# Reading a designed interface on a glyoxalase family protein

The target is a glyoxalase family protein from *Streptomyces lincolnensis*, and the binder is a small helical protein of 69 residues. Swaps were made one design at a time, each in the best sequence so far, called here the parent sequence.

Target: MTIRRVVPNIQVASEEGVARSRDFYGLLGFEEVMSMGWVTTLASPANPTAQVSLFTEERTGSVVPDLSVEVEDVDTVYAQVVASGAEVVRELRDEEWGVRRFFVRDPNGRVVNVLTHRPR

Starting binder: SEEEEWRFLRKSIRKLVKRYIKEAREEGKDPREEAKRRVVFLILIHYAFSEKDFKRFFRMLDEAIEKYL

In silico complex, binder last:
């Protein structure tokens, strides 16, 4: 099993908080690669898949995962997660936007989006 | 290939945009803004785009919105 990438999806209470967060992650070497009112994406210039997303949405209408974890074999990981008795928040399925994914709650209450990018 | 993946994504974005514009109108919301917000959200939690990829993505998204708006 191979993890390909991990992206934190950080919910921030205000646009001021986004600005402070952007400045902080800038100290670590992140740069802004996309911003639109309610969301900002920061990435490493040398490794663009090393990213952090900052969400200021007060209401999204859907579950926002705290982490997105891309794995090579999502079906094997799903079977292991189910066997462990972990709470599956969204069942494994193919999505029409090109991913196969499930959501699971970790022991600390965080929601993890576990996915692969393999179009069928 | 990377181009095949972008072609698939373009098709998917068009389907999503068409659906979200219709839903936004039925809900009395701004169809342009709602479709854009909903598609951007789905992409962000599943993809790690470079700045170049984001530019390509937004061009595709804006084109789809204009087509079905």
């Amino acid at each position: 099993m191979t993890i390909r990438r991990v992206v934190p999806n950080i919910q921030v209470a205000s646009e001021e908080g986004v600005a402070r967060s952007r400045d902080f992650y800038g100290l670590l070497g992140f740069e802004e690669v996309m911003s639109m009112g309610w969301v900002t994406t920061l990435a490493s210039p040398a490794n663009p898949t090393a990213q952090v997303s900052l969400f200021t949405e007060e209401r999204t209408g859907s579950v926002v995962p705290d982490l997105s974890v891309e794995v090579e074999d999502v079906d094997t990981v799903y079977a292991q997660v189910v066997a462990s008795g972990a709470e599956v928040v969204r069942e494994l399925r193919d999505e029409e936007w090109g991913v196969r994914r499930f959501f699971v709650r970790d022991p600390n209450g965080r929601v993890v989006n576990v996915l692969t990018h393999r179009p069928r | 290939s990377e181009e095949e993946e972008w072609r698939f994504l373009r098709k998917s974005i068009r389907k999503l945009v068409k659906r979200y514009i219709k839903e936004a109108r039925e809900e009395g919301k701004d169809p342009r803004e709602e479709a854009k917000r909903r598609v951007v959200f789905l992409i962000l939690i599943h993809y790690a785009f470079s700045e170049k990829d984001f530019k390509r993505f937004f061009r595709m998204l804006d084109e789809a919105i204009e087509k079905y708006l």

The structures were predicted, and the changes in binding come from a computational model that scores those predicted interfaces. Nothing was measured, so whether any of these designs truly binds is unknown.

## The site

The target offers a mostly strand-built surface. Val33, Met34, Met36, Val39 and Phe55 form a greasy patch, with Trp38 and Trp97 in nearby loops. Charged residues, among them Arg5, Arg59, Glu96 and Arg101, are scattered through and around it.

In the starting model, the binder's helix 1 lay near the target's Glu96, Trp97 and Gly98. Helix 2 ran across the middle, with Phe41 against Phe55 and Val64. The loop after it passed Arg5 and Gln51, and helix 3 set Phe54 and Phe58 against the greasy patch.

## Lysine 15 to arginine, with arginine 37 to asparagine

This design ranked higher than the starting sequence and became the new parent. On helix 1, Lys15 had made no steady contact, whereas Arg15 formed a salt bridge with the target's Glu96. On helix 2, Arg37 had paired with Glu57 and rested on Trp38; Asn37 gave up that charge pair but hydrogen-bonded to Trp38 while still touching it. The new charge pair at Glu96 may have helped, but the swaps came together and their shares can't be separated.

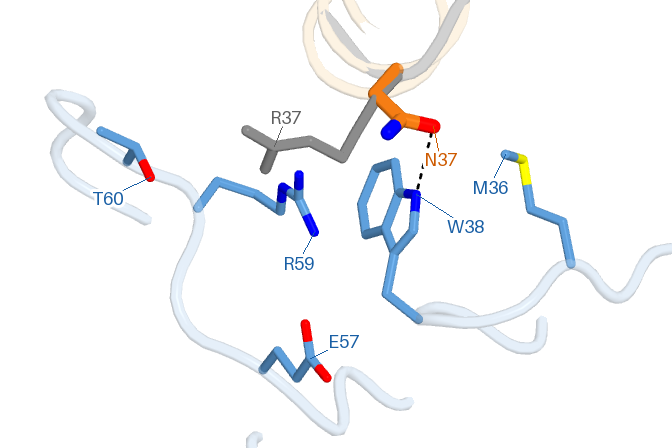
Arginine 37 to asparagine, with the target's Trp38, Glu57 and Arg59; the old side chain is gray, the new one orange and the target's residues blue. Each close-up shows one of several predicted models, with close polar atoms joined by dashes; a bond that most other predictions lack is treated as absent in the text.

## Glutamate 5 to aspartate, with leucine 42 to valine

Predicted affinity stayed about level, so the parent sequence was kept. Residue 5, on helix 1, had no steady contact before and only grazed the target's Arg120 after. On helix 2, Leu42 and Val42 both sat against Trp97. Both are greasy, which probably explains why so little changed.

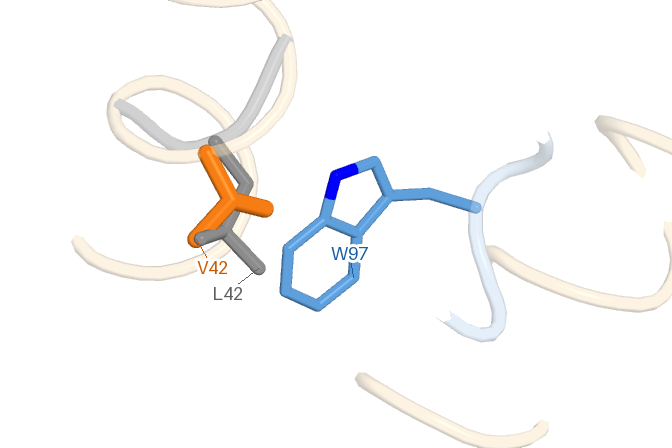
Leucine 42 to valine, beside the target's Trp97.

## Alanine 48 to leucine

This single swap, in the loop after helix 2, was computed to be unfavorable, and the parent sequence stayed. Leu48 touched the same target residues as Ala48 had: Arg5, Thr49 and Gln51. Elsewhere, though, Arg15 lost its salt bridge with Glu96 and Phe41 lost its contact with Ser62. The larger side chain may have been hard to accommodate without disturbing the rest of the interface.

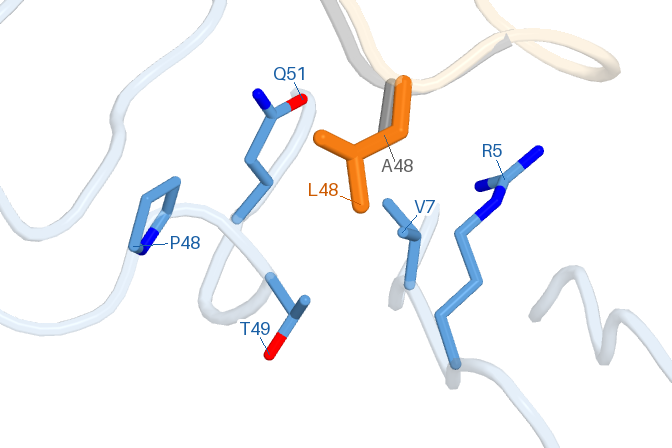
Alanine 48 to leucine, near the target's Arg5, Thr49 and Gln51.

## Phenylalanine 54 to tyrosine

Computed binding barely moved, and the parent sequence was retained. Phe54, on helix 3, had packed against the target's Val33, Met34 and Thr41; Tyr54 kept the first two and lost Thr41. Tyrosine is still a large aromatic residue, which likely preserved most of the fit.

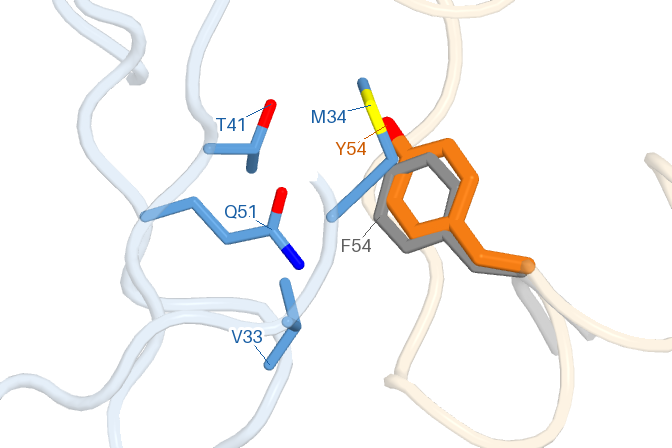
Phenylalanine 54 to tyrosine, against the target's Val33, Met34 and Thr41.

## Leucine 42 to serine, with phenylalanine 49 to tyrosine

Here predicted affinity fell by a wide margin, and the parent sequence carried on. Leu42 had covered the target's Trp97, while loop residue Phe49 had hydrogen-bonded to Gln51 through its backbone. With both swaps in place, the model could not settle on a dependable interface. Small, polar serine is a poor substitute for leucine beside a tryptophan, but the tyrosine may be equally to blame.

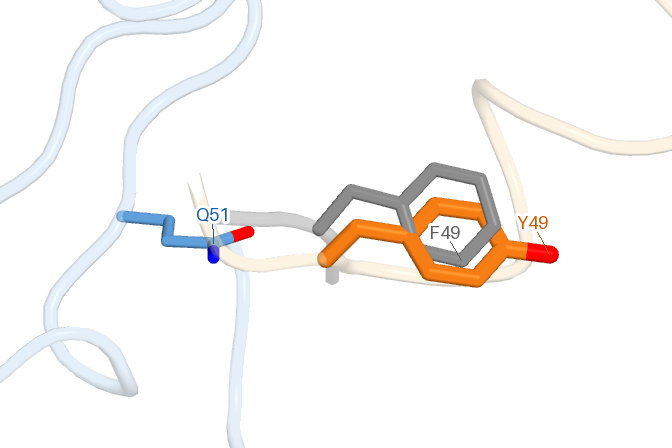
Phenylalanine 49 to tyrosine, near the target's Gln51.

## Glutamate 4 to arginine, with phenylalanine 8 to tryptophan

The pair ranked about even with the parent sequence, which was not replaced. Both positions are on helix 1. Arg4 merely brushed the target's Arg120, where Glu4 had made no steady contact. Phe8 had packed on Gly98 and Arg120, and Trp8 held both while adding Trp97. One broad aromatic ring system replaced another, and the extra contact brought no visible gain.

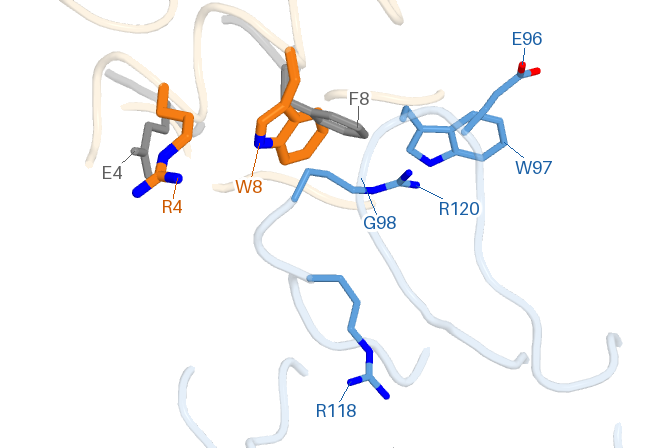
Phenylalanine 8 to tryptophan and glutamate 4 to arginine, near the target's Trp97, Gly98 and Arg120.

## Leucine 44 to lysine, with phenylalanine 49 to methionine

Computed binding went down steeply, leaving the parent sequence in place. Leu44, on helix 2, had nestled against the target's Met34 and Val39, and Phe49 had supplied its backbone hydrogen bond to Gln51. Neither contact could be read reliably in the new design. A charged lysine suits a greasy patch badly, though the simultaneous change at 49 leaves the cause open.

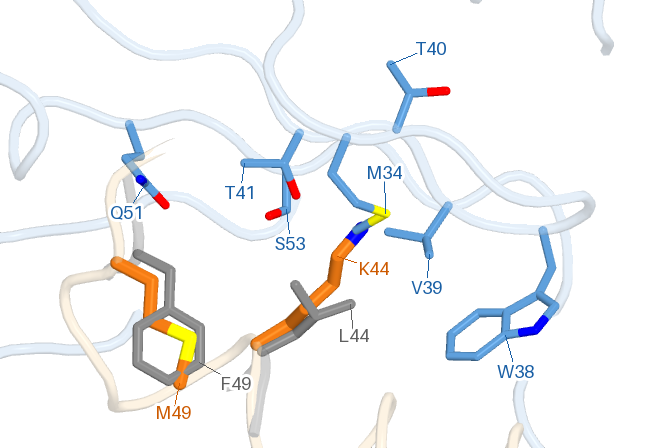
Leucine 44 to lysine and phenylalanine 49 to methionine, laid onto the earlier design's pose, near the target's Met34, Val39 and Gln51.

## Isoleucine 45 to valine

Shortening this helix 2 side chain made the design rank lower, so the parent sequence stood. Ile45 had packed on the target's Pro65, with backbone hydrogen bonds to Ser68 and Asn113. Val45 kept Pro65 and Ser68 but lost the bond to Asn113. The slightly smaller side chain may have held this stretch less firmly.

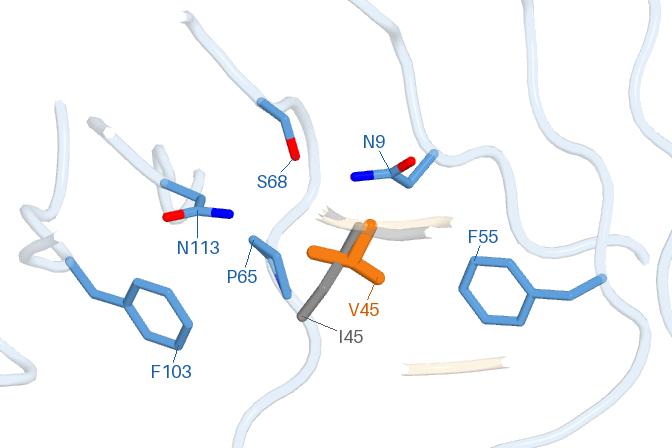
Isoleucine 45 to valine, near the target's Pro65, Ser68 and Asn113.

## Glutamate 51 to valine, with phenylalanine 54 to serine

This helix 3 pair was computed to be strongly unfavorable, and the parent sequence remained. Glu51 had leaned on the target's Val33, and Phe54 had covered Val33, Met34 and Thr41. No trustworthy interface was predicted afterward. Losing the bulky aromatic residue is the likelier problem, since tyrosine had been tolerated at 54, but valine 51 was never tested alone.

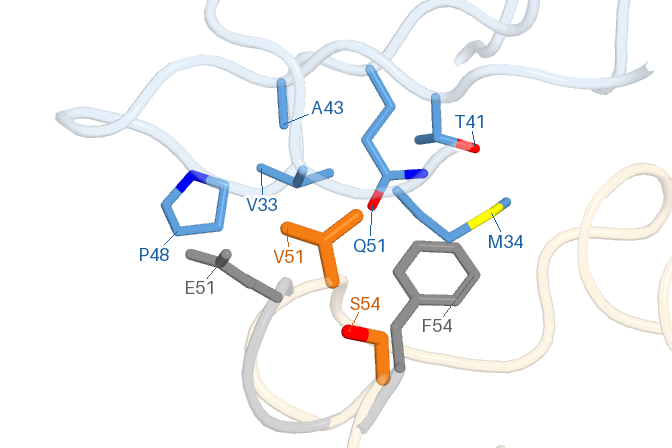
Phenylalanine 54 to serine and glutamate 51 to valine, near the target's Val33, Met34 and Thr41.

## Serine 50 to lysine

Predicted affinity dropped heavily from this one loop swap, and the parent sequence was kept. Residue 50 touched the target's Pro48 both before and after. Phe41 lost Ser62 and Ala48 lost Gln51, but those modest losses do not account for so large a fall.

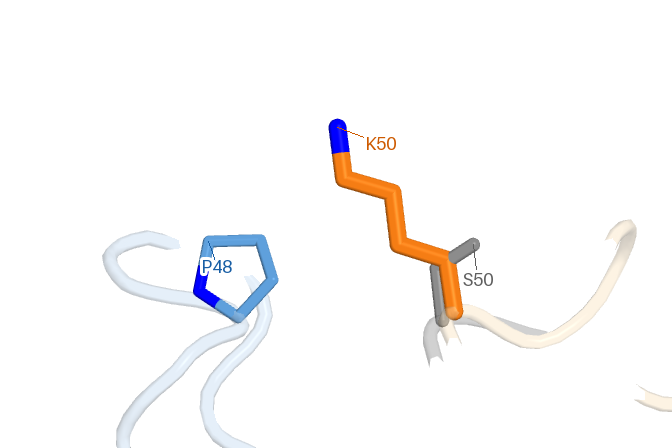
Serine 50 to lysine, beside the target's Pro48.

## Phenylalanine 41 to glutamate

The design ranked far lower, so the parent sequence went forward again. Phe41, in the middle of helix 2, had been surrounded by the target's Trp38, Phe55, Arg59, Ser62 and Val64. With Glu41, the model no longer gave a reliable interface. A negative charge probably fits poorly in such a largely greasy pocket, even with Arg59 nearby.

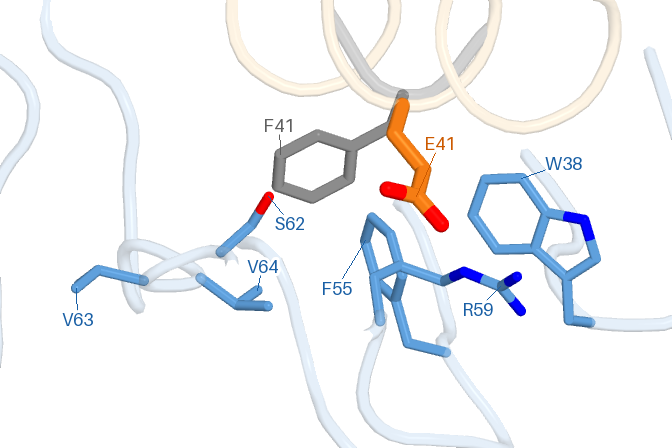
Phenylalanine 41 to glutamate, laid onto the earlier design's pose, among the target's Trp38, Phe55 and Val64.

## Leucine 44 to valine, with glutamate 51 to lysine

Computed binding went up, and this design became the new parent. Leu44 had packed on the target's Met34 and Val39; Val44 kept Val39 and exchanged Met34 for Phe55. On helix 3, Glu51 and Lys51 both lay against Val33. Valine kept position 44 greasy with less bulk, which may have suited the patch, but the design doesn't show which swap mattered.

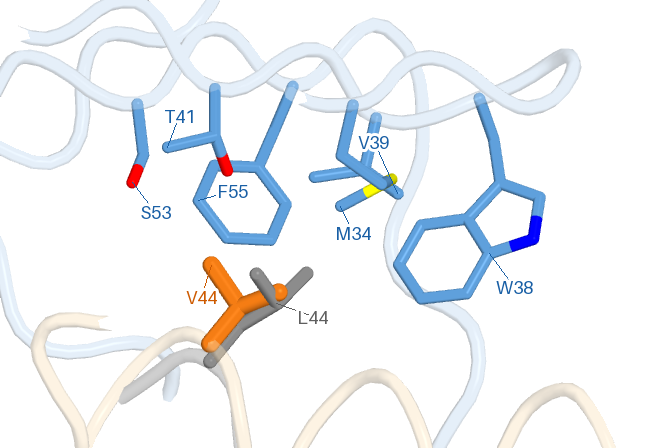
Leucine 44 to valine, near the target's Met34, Val39 and Phe55.

## Asparagine 37 to arginine, with lysine 51 to glutamate

Both swaps restored starting residues, and the result ranked about the same as the parent sequence, which stayed. Arg37 still touched the target's Trp38 and Arg59 but lost the hydrogen bond to Trp38 and brought its positive charge close to Arg59's. Glu51 kept Val33, and Lys36 gained Met36. Any cost of the like charges was evidently small or offset.

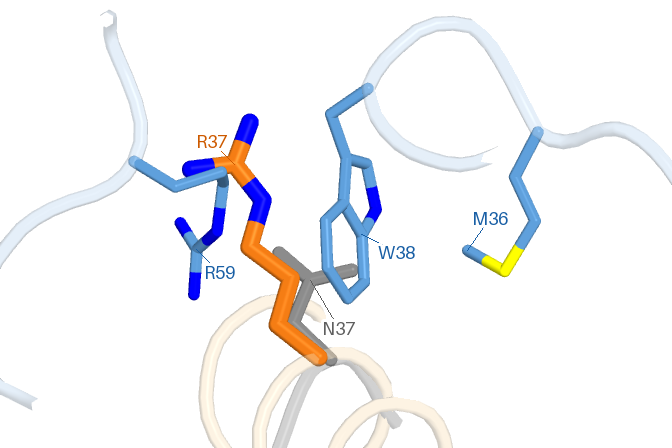
Asparagine 37 to arginine, near the target's Trp38 and Arg59.

## Asparagine 37 to arginine, with valine 44 to leucine

This pairing was computed to be unfavorable, so the parent sequence held. Arg37 kept the target's Trp38 but lost the hydrogen bond to it and the contact with Arg59. Leu44 touched Val39 and Phe55 as Val44 had, and added Met34. More contact did not mean a better rank. Since arginine 37 had just appeared in a design that held level, leucine's extra bulk is the likelier cause, though not a proven one.

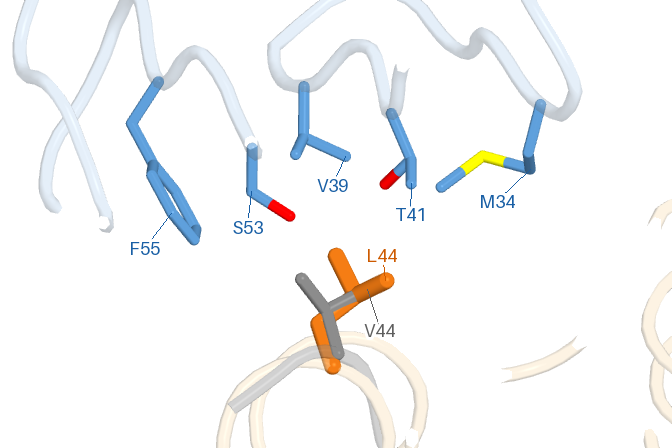
Valine 44 to leucine, near the target's Met34, Val39 and Phe55.

## Arginine 38 to histidine, with alanine 48 to valine

Predicted affinity was essentially unchanged, and the parent sequence was retained. On helix 2, Arg38 and His38 both packed on the target's Thr60. In the loop, Val48 kept Arg5 and Gln51 but lost Thr49. His46 also picked up a hydrogen bond to Arg101. Valine adds less bulk than leucine, which may be why it was better tolerated at 48.

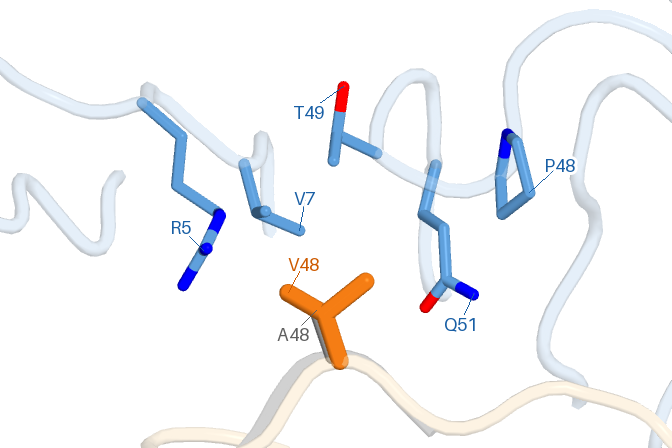
Alanine 48 to valine, near the target's Arg5, Thr49 and Gln51.

## Histidine 46 to aspartate

This lone swap near the end of helix 2 ranked higher, giving a new parent. The backbone hydrogen bonds to the target's Arg5 and His117 persisted, as did the side chain's hydrogen bonds to Trp97 and Asn113. Asp46 gave up packing on Trp97 and Leu115 but gained a salt bridge with Arg101. That pairing of opposite charges is the most natural explanation.

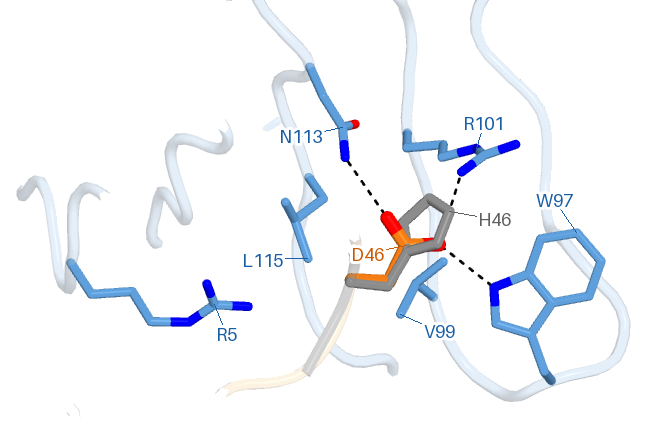
Histidine 46 to aspartate, near the target's Trp97, Arg101 and Asn113.

## Aspartate 46 to methionine, with serine 50 to glutamate

Computed binding collapsed, and the parent sequence was kept. Met46 packed on the target's Pro65 and Trp97 but lost the salt bridge with Arg101 and the side-chain hydrogen bonds. Glu50 paired with Arg4, yet sat close to the like charge of Glu70. Methionine cannot replace aspartate's charge, but lysine at 50 had also fared badly, so either swap could be responsible.

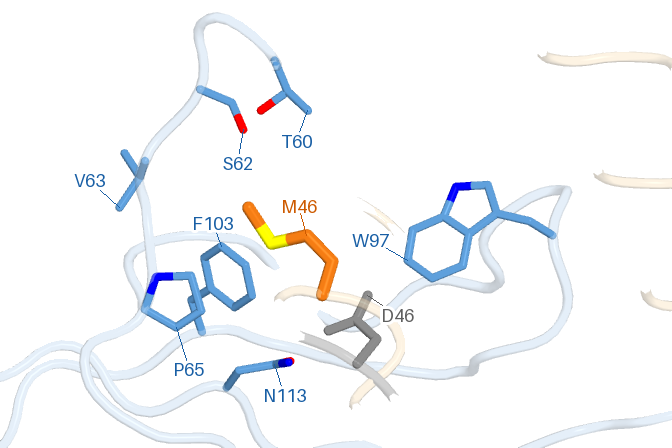
Aspartate 46 to methionine, with the old binder laid onto the new pose, near the target's Pro65, Trp97 and Asn113.

## Glutamate 5 to alanine, with aspartate 46 to lysine

The design ranked far below the parent sequence, which therefore stood. Glu5 had made no steady contact, while Asp46 had held Arg101, Trp97 and Asn113. No dependable interface was predicted for the pair. Lysine's positive charge near Arg101 is the more plausible cause, though alanine 5 was not tested separately.

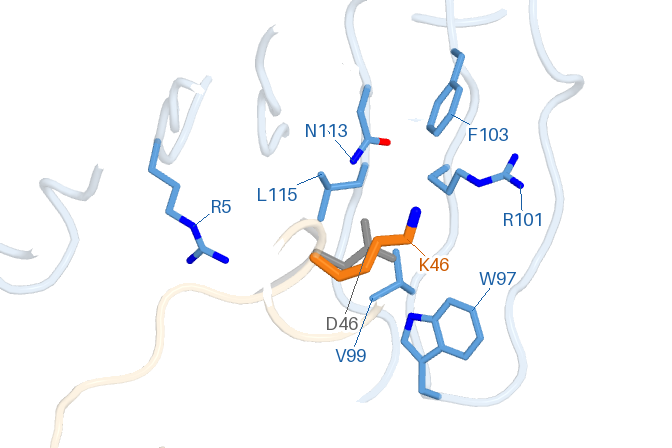
Aspartate 46 to lysine, near the target's Trp97, Arg101 and Asn113.

## The final design

The best design overall was the aspartate 46 sequence, which also carries arginine 15, asparagine 37, valine 44 and lysine 51. It ranked far higher than the starting binder, with a confidently predicted interface.

Final binder: SEEEEWRFLRKSIRRLVKRYIKEAREEGKDPREEAKNRVVFLIVIDYAFSKKDFKRFFRMLDEAIEKYL

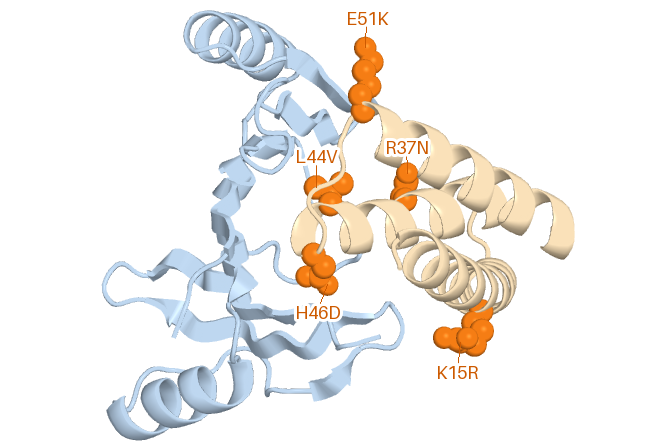
The whole final complex, with the target pale blue, the binder pale orange and the side chains that differ from the start shown as orange spheres.

## What this target wants from a binder

The predictions favor a greasy center edged with well-matched charges. Position 41 carries much of that center and calls for a large aromatic residue, not a charge. Position 54 also seems to want an aromatic: tyrosine nearly matched phenylalanine, while serine appeared only in a failed pair. Isoleucine is preferred to valine at 45. Position 44 should stay greasy, with valine probably better than leucine. At 42, leucine and valine both seem suitable beside Trp97.

Around the edge, aspartate 46 is the clearest gain, matched to the target's Arg101. Arginine 15 plausibly helps by pairing with Glu96, though it was never tested alone. Position 48 favors a small residue and disfavors leucine. Lysine is best avoided at 50, and glutamate there is suspect. Phenylalanine 49 is safest left alone, since both designs that changed it failed, each alongside another swap. Positions 37 and 51 remain unsettled: their alternatives, tried together, ranked about the same.